Mutating a minibinder against a Maricaulis host-attachment protein

The target is a Maricaulis protein required for attachment to host cells, or possibly one domain of it.

Target sequence: MKKALIDTVTWLAAFDGGKALIWHNEGFDDQPNLKLVETLGIDNPPDRDQGEDRPGRFPDPAHGRSAVSETDFHQQAKARFVDDVVEYLNKACAEKKFDRLVVMAPARALGEARSQFSDALAECLIEDPVDVTNEPVDKIEKRLAGLLTG

Starting binder sequence: SEEDLLTKEEKKALKERFKNMFKHSIEDLEEQKKIKEENPEIEEAEEHIVPIEEAIELAEASLKEIEEEEEVSFLEKLANMYIILAAIKKYRN

Structure prediction before any mutation:
Amino acid sequence: MKKALIDTVTWLAAFDGGKALIWHNEGFDDQPNLKLVETLGIDNPPDRDQGEDRPGRFPDPAHGRSAVSETDFHQQAKARFVDDVVEYLNKACAEKKFDRLVVMAPARALGEARSQFSDALAECLIEDPVDVTNEPVDKIEKRLAGLLTG
Amino acid sequence: SEEDLLTKEEKKALKERFKNMFKHSIEDLEEQKKIKEENPEIEEAEEHIVPIEEAIELAEASLKEIEEEEEVSFLEKLANMYIILAAIKKYRN
């Protein structure tokens, strides 16, 4: 019990359709202490890119018989962002960056994410259907402690 | 029982965890101090027991104590270290 508490590396990913905060819990299950590892956003891709968030090629408007409305485009961008977050987490899991992952995200974002969690990630994953991306870190820690000890 | 015994490696890992938590708390406190200095109209939160400068001094003293202690002596102080960390974390808001 105490050995597992000391040796287990726990990450927390809090995301919605527009941003993700990736934390390492340097503390303990009953007294978490979150240190930010990474911030991802639709307009702020992973550090690796060095501001390589270049505009890609977009569909030629001349081919659009059915118009993609601004609302539909926005929802597609959110879905792609969630896919990018899960890809980041799957990669971190494959690289053994953590032993356990807690995901806090609204039910819609979790629904999008679930089909894309790798088998390895799914085996060490705890889901919590809540959007905490705008909450203070101490509130996130309190909720995390409840999940890990409760 | 043997389930409660910590190995030398586990004691060292625990010490390193507390060291890292205090180091990062000092970084966070210094950032909050700078924000307060740049925005003097922001009032101290009621849950802050002492001025932020004293919280920094406490965190620095705690880190120094951890760095100077052997693994066994450090374990005798765990409850105090938890209490100090909890108090310091209130300044992150």

All structures and binding effects here are computed, and none has been measured.

The first mutant combines L6F, E27D and K89G. In the starting binder, loop residue Leu6 rests against target Ile6, and Glu27 in helix 1 grazes target Lys35. Lys89 in helix 3 hydrogen-bonds to the backbone of target Pro32 and forms a salt bridge with target Glu141. Predicted affinity decreases, and the binder has no reliable placement. Glycine cannot make either lysine bond, but any of the three mutations could be responsible.

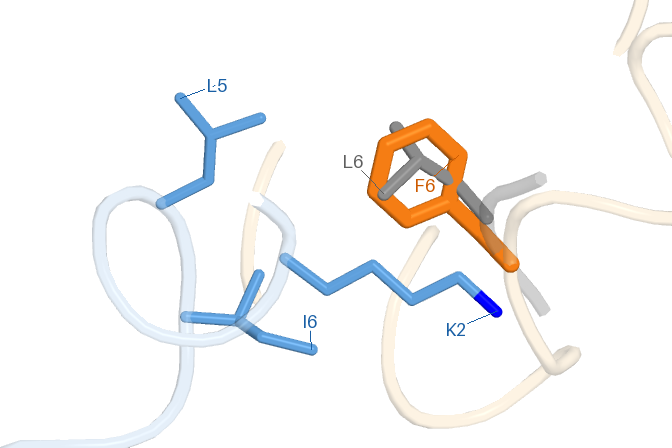
L6F is shown near target Lys2, Leu5 and Ile6, with the old side chain gray, the new one orange and target residues blue. In every panel, a dashed line is a polar contact in that particular model; the text counts only contacts that most of the models share.

R92I changes a residue in the binder's tail that lies against target Val137 and pairs with Glu141. The result is a predicted loss, with no dependable docking. Isoleucine is greasy enough for a valine neighbor but cannot form a salt bridge, so the charge probably matters.

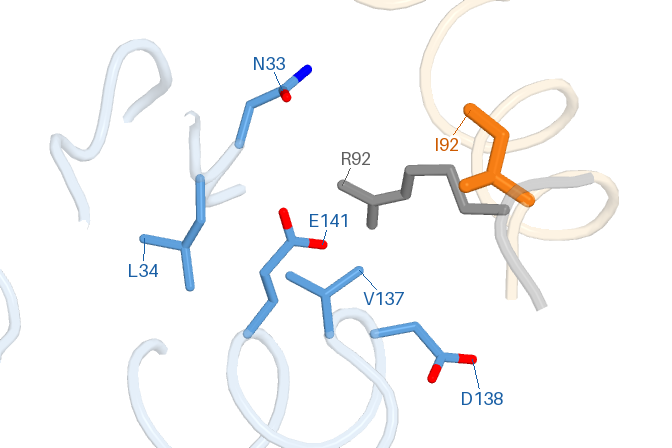
R92I is overlaid on the earlier pose beside target Val137, Asp138 and Glu141.

H24Q replaces a helix 1 histidine that hydrogen-bonds to target Glu26 and leans on Lys35. Predicted affinity drops, and the pose is uncertain. Glutamine can also donate hydrogen bonds, so the missing ingredient may be the flat, rigid ring.

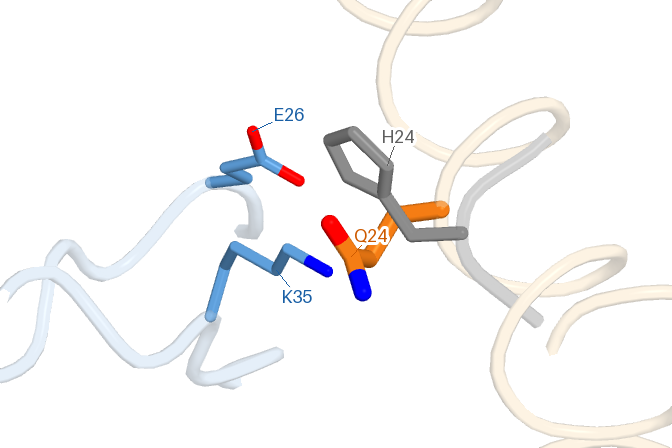
H24Q is overlaid on the earlier pose beside target Glu26 and Lys35.

M21Q alters the helix 1 residue lying across target Glu26, Gly27, Phe28 and Asn33. This gives a predicted loss and no trustworthy complex. Glutamine has similar reach, but its polar amide is likely a poor substitute for methionine beside an aromatic ring.

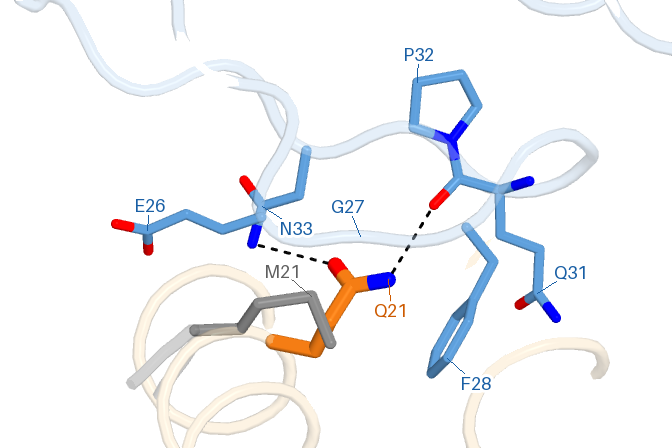
M21Q is shown with target Glu26, Gly27, Phe28 and Asn33.

N93I changes the binder's C-terminal residue, which only brushes target Asp138. Predicted affinity is essentially unchanged. The isoleucine finds no lasting partner, suggesting that this position contributes little.

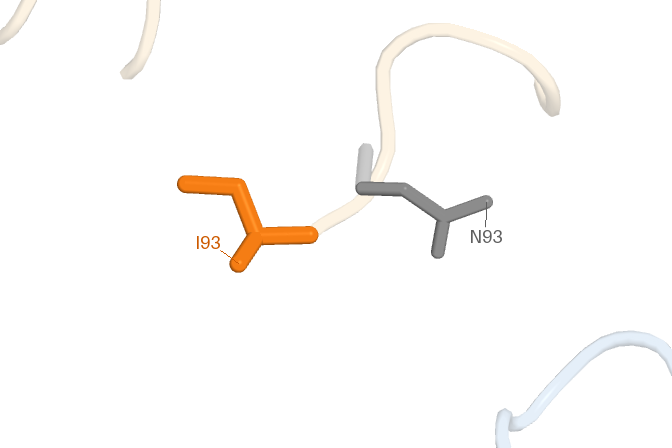
N93I is shown with the old binder overlaid on the new pose and no target residue close enough to draw.

E27N removes the binder's negative charge at the edge of target Lys35. The prediction is a loss, without a well-defined pose. Attraction to the lysine may count for something, though such a faint contact does not fully explain the result.

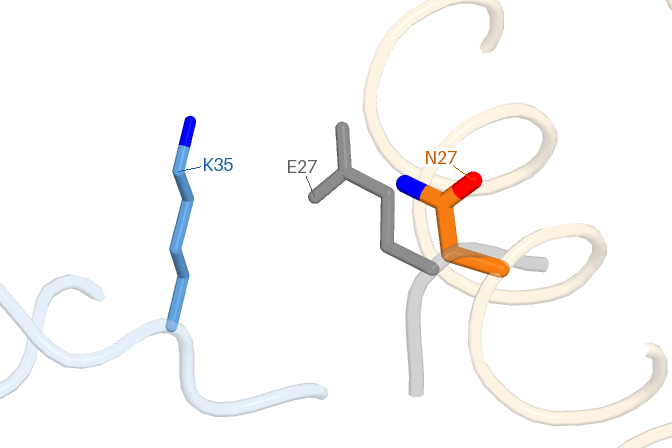
E27N is shown beside target Lys35.

K89N changes only the binder lysine that bonds to target Pro32 and Glu141. Predicted affinity decreases, and no convincing arrangement emerges. Asparagine is short and neutral, whereas serving both partners presumably takes a long, positively charged side chain.

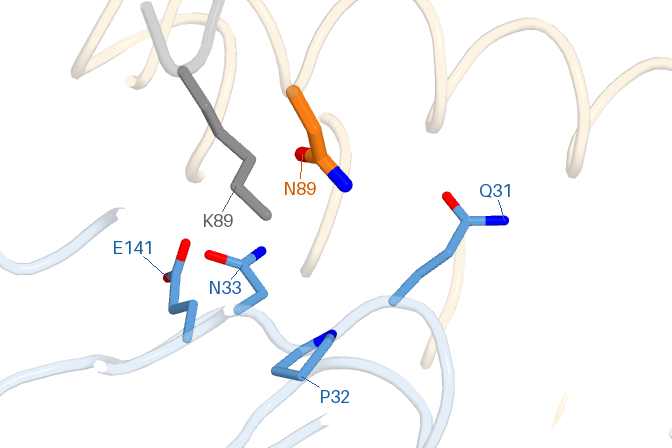
K89N is shown with target Gln31, Pro32, Asn33 and Glu141.

The next mutant carries L6F, F18H and K89V. Binder Leu6 touches target Ile6, Phe18 in helix 1 meets target Phe28, and Lys89 holds Pro32 and Glu141. Together they produce a predicted loss and an unresolved pose. Removing Lys89 could be enough, given K89N, so the other two mutations cannot be judged.

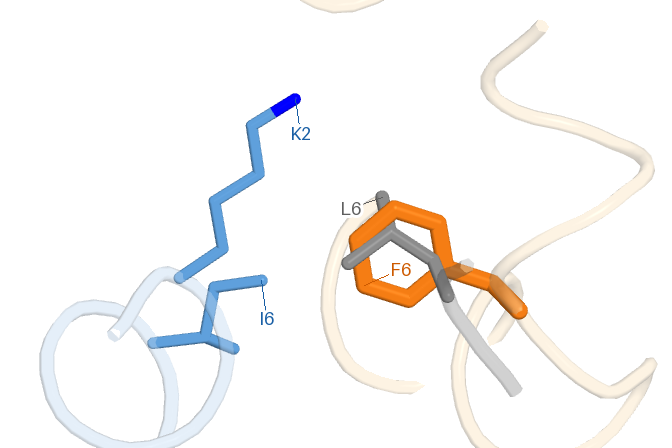
L6F is overlaid on the earlier pose near target Lys2 and Ile6.

K77I replaces a helix 3 lysine that has no persistent contact with the target. The outcome is a large predicted gain, and this mutant replaces the starting design as the current lead. Ile77 does not engage the target either, but the pose shifts. Binder Leu78 now meets target Phe28, while binder Leu14 and Arg17 leave it. Arg17 also trades its backbone hydrogen bond to target Gly27 for one to Asp7. The effect seems indirect, perhaps through how the binder's helices fit together, and the contacts do not establish the cause.

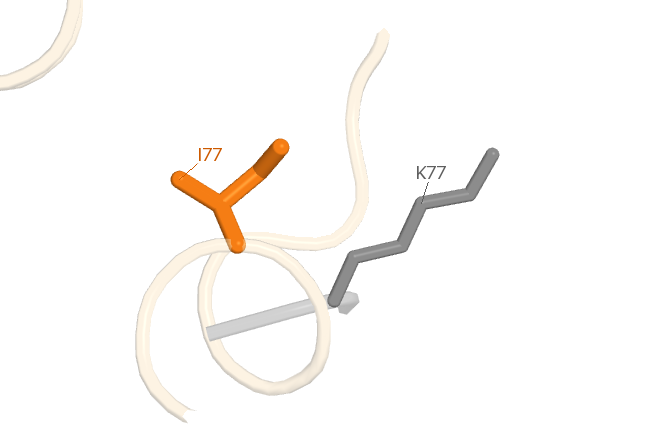
K77I is shown with the old binder overlaid on the new pose and no target residue close enough to draw.

L78K changes the neighboring binder residue, which now sits against target Ala4 and Phe28. Predicted affinity increases, so Lys78 joins Ile77 in the current lead. The lysine keeps the Phe28 contact, lies along target Leu5 and hydrogen-bonds to its backbone. Elsewhere, binder Glu3 reaches Leu5, and binder Leu14 and Arg17 take over from Leu6 at target Ile6. Lysine probably suits this spot because its carbon chain covers hydrophobic surface while its amine reaches an exposed backbone carbonyl.

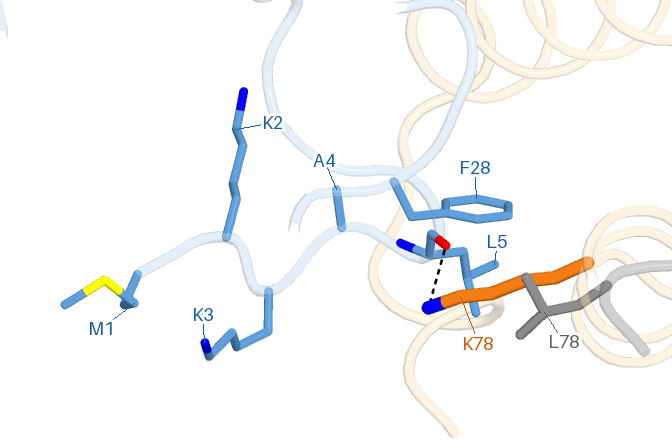
L78K is shown with target Ala4, Leu5 and Phe28.

H24F replaces the binder histidine that, in the current lead, touches and hydrogen-bonds to target Glu26. There is no clear change in predicted affinity, and the mutation is set aside. Phenylalanine spreads over target Glu26, Asn33, Leu34 and Lys35, but the hydrogen bond goes, as does a salt bridge from binder Asp28 to Lys35. The broader coverage may simply offset those bonds.

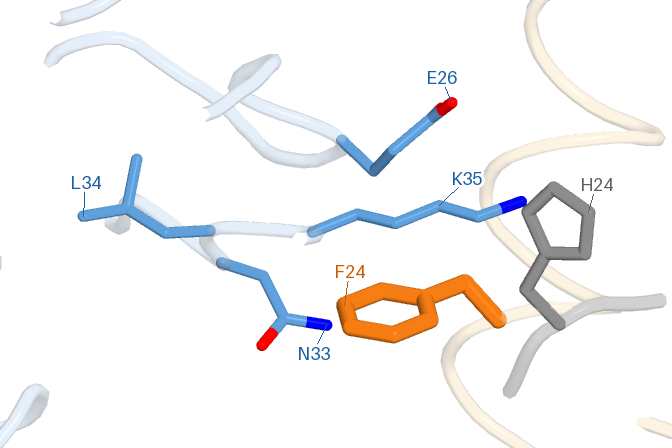
H24F is shown with target Glu26, Asn33, Leu34 and Lys35.

L14N, L75Y and L85K change three binder leucines at once. Leu14 in helix 1 touches target Leu5 and Ile6. In helix 3, Leu75 touches Leu5, and Leu85 covers target Phe28, Gln31 and Asn33. A large predicted loss follows, and the binder cannot be placed with confidence. Putting polar groups against hydrophobic patches is a plausible cause, though the individual effects are unknown.

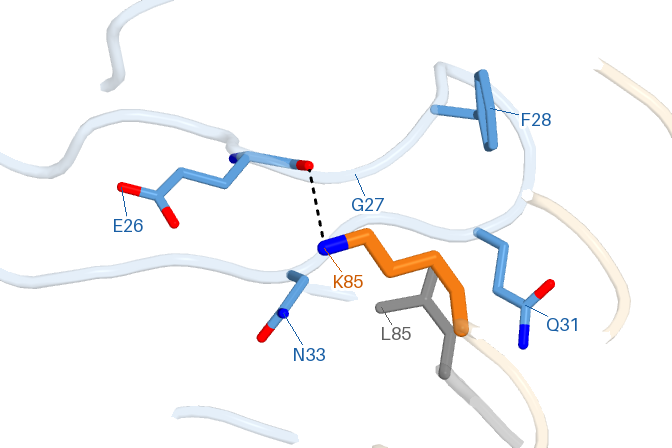
L85K is shown with target Phe28, Gln31 and Asn33.

R17S, M21K and F74Y come next. Binder Arg17 contacts target Ile6 and Val9 and bonds to the Asp7 backbone, Met21 spans target Glu26 through Phe28, and Phe74 in helix 3 touches target Leu5. Predicted affinity falls. Ser17 hydrogen-bonds to Asp7 and Lys21 to the Glu26 and Gly27 backbone, but they give up Ile6 and Phe28, respectively. Tyr74 only skims Leu5, and binder Lys78 loses its backbone bond. Taken together, the new polar bonds apparently fail to pay for the lost nonpolar contact.

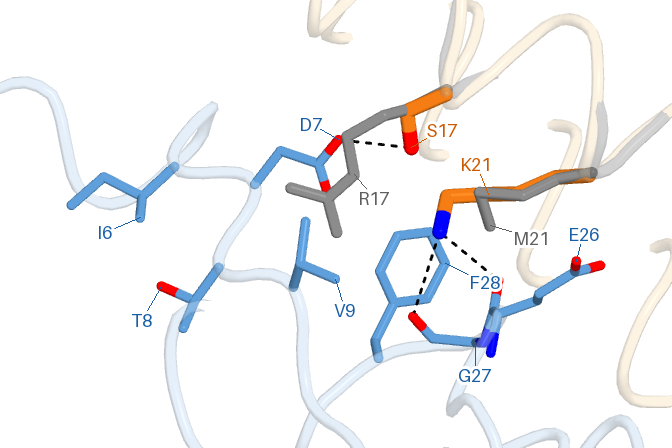
M21K and R17S are shown with target Ile6, Asp7, Val9, Glu26, Gly27 and Phe28.

M21V puts a shorter hydrophobic residue where the binder's methionine spans target Glu26, Gly27 and Phe28. It is a predicted loss. Valine reaches only Glu26, and binder Arg17 and Phe18 slip off target Ile6, although binder Lys78 gains a salt bridge with Asp7. Alongside the glutamine and lysine mutants, this suggests that position 21 needs both length and nonpolar character.

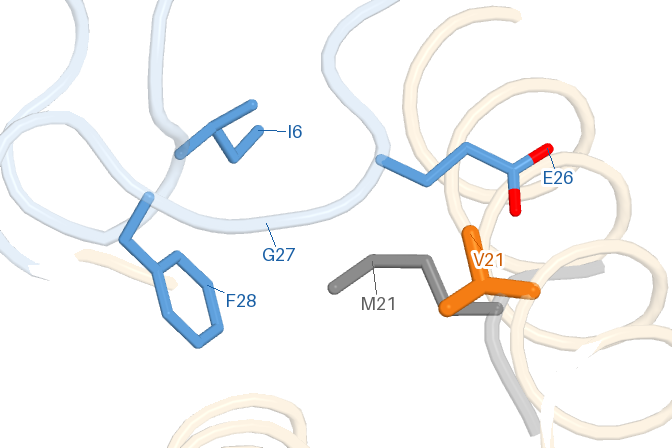
M21V is shown with target Ile6, Glu26, Gly27 and Phe28.

L75Q changes one of the binder leucines touching target Leu5. Predicted affinity holds about level, and the current lead stays. Glutamine keeps the contact, so this position appears to tolerate a polar tip.

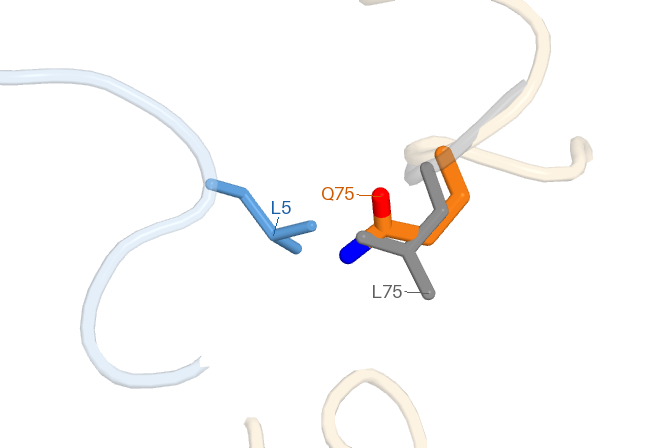
L75Q is shown beside target Leu5.

L85I swaps in an isomer where the binder covers target Phe28, Gln31 and Asn33. The prediction barely moves, and Leu85 is retained. Isoleucine touches the same three residues, suggesting that either branching pattern can fill the space.

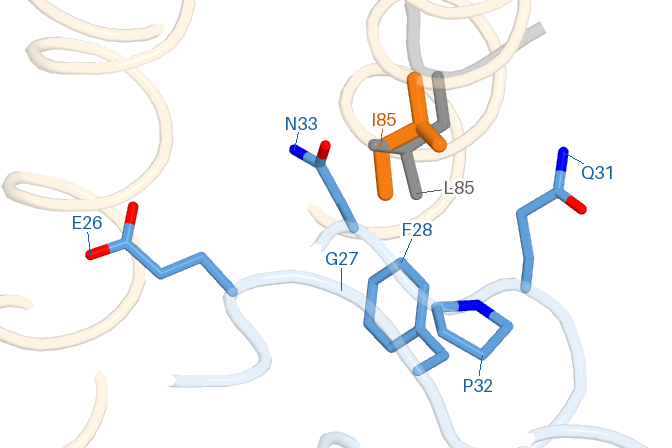
L85I is shown with target Phe28, Gln31 and Asn33.

F22L, H24F and L75Q are then combined. Binder Phe22 in helix 1 has no stable target contact, His24 bonds to target Glu26, and Leu75 touches target Leu5. This brings a predicted gain, and all three enter the current lead. Leu22 stays clear of the target and Gln75 keeps Leu5. Phe24 again covers target Glu26 and Asn33 through Lys35, and the salt bridge from binder Asp28 is again lost. H24F and L75Q were each neutral alone, so the gain could come from F22L or from the combination. The contacts do not settle which.

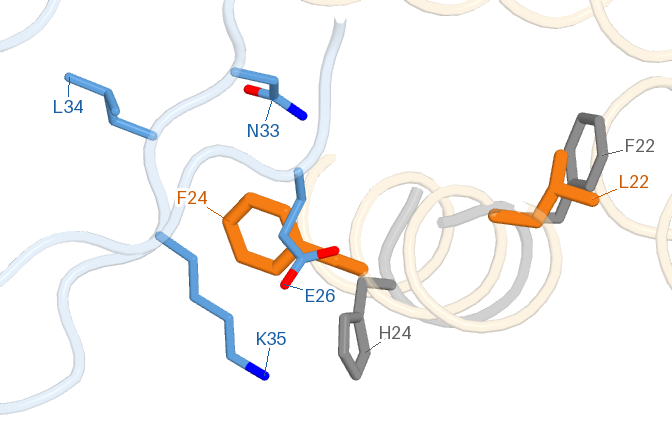
H24F and F22L are shown with target Glu26, Asn33, Leu34 and Lys35.

F24H, Q75L and K78L restore three original binder residues. In the current lead, Phe24 covers target Glu26 and Asn33 through Lys35, and Gln75 touches target Leu5. Lys78 lies against Leu5 and Phe28 while bonding to the Ala4 and Leu5 backbone. Predicted affinity decreases sharply. His24 regains its Glu26 bond and both leucines reach target Met1, but Lys78's backbone bonds vanish, and binder Leu14 and Arg17 lose target Ile6. The earlier single mutation makes K78L a likely contributor, though this mutant does not isolate it.

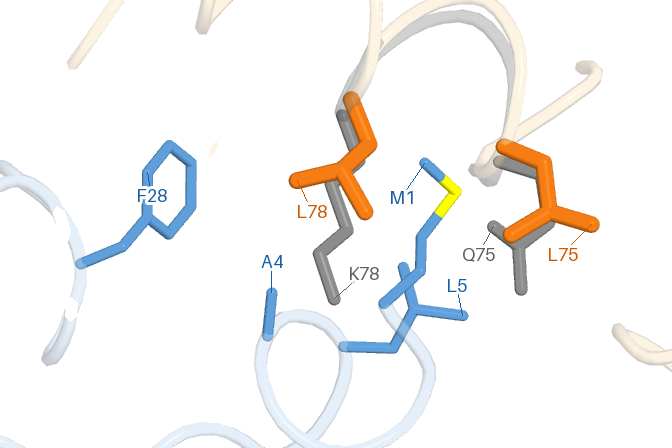
K78L and Q75L are shown with target Met1, Ala4, Leu5 and Phe28.

The best design overall carries F22L, H24F, L75Q, K77I and L78K. It shows a large predicted gain over the start and has a confidently modelled interface.

Final binder sequence: SEEDLLTKEEKKALKERFKNMLKFSIEDLEEQKKIKEENPEIEEAEEHIVPIEEAIELAEASLKEIEEEEEVSFQEIKANMYIILAAIKKYRN

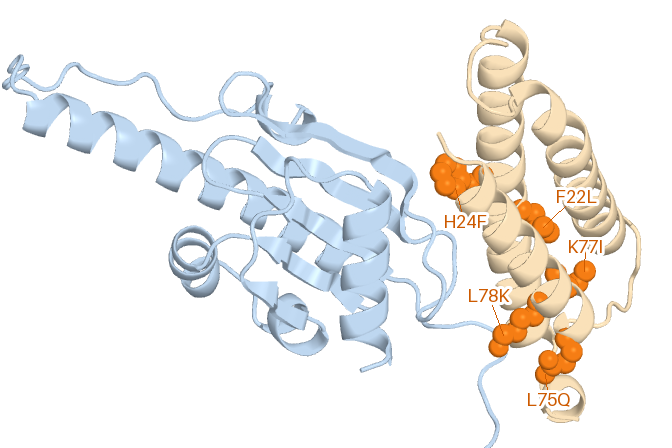
The final complex is shown with the target pale blue, the binder pale orange and the side chains that differ from the start as orange spheres.

The predictions favor a binder that covers two hydrophobic patches on this target's loops. Binder Phe18, Met21, Met81, Tyr82 and Leu85 surround target Phe28, while binder Leu14, Arg17, Phe18, Phe74 and Gln75 cover target Leu5 and Ile6. Position 21 does best with a long nonpolar side chain, 85 accepts leucine or isoleucine, and 75 accepts leucine or glutamine. Lysine at 78 links the two patches and bonds to the target backbone. Position 24 appears to prefer a ring, and isoleucine is favored over lysine at 77 despite making no steady target contact.

The predictions also favor long, positive side chains at binder positions 89 and 92, facing target Glu141 and, for Arg92, Asp138. They argue against removing those charges, neutralizing binder Glu27, shortening Met21 or making it polar, and trading away coverage of the hydrophobic patches for extra hydrogen bonds.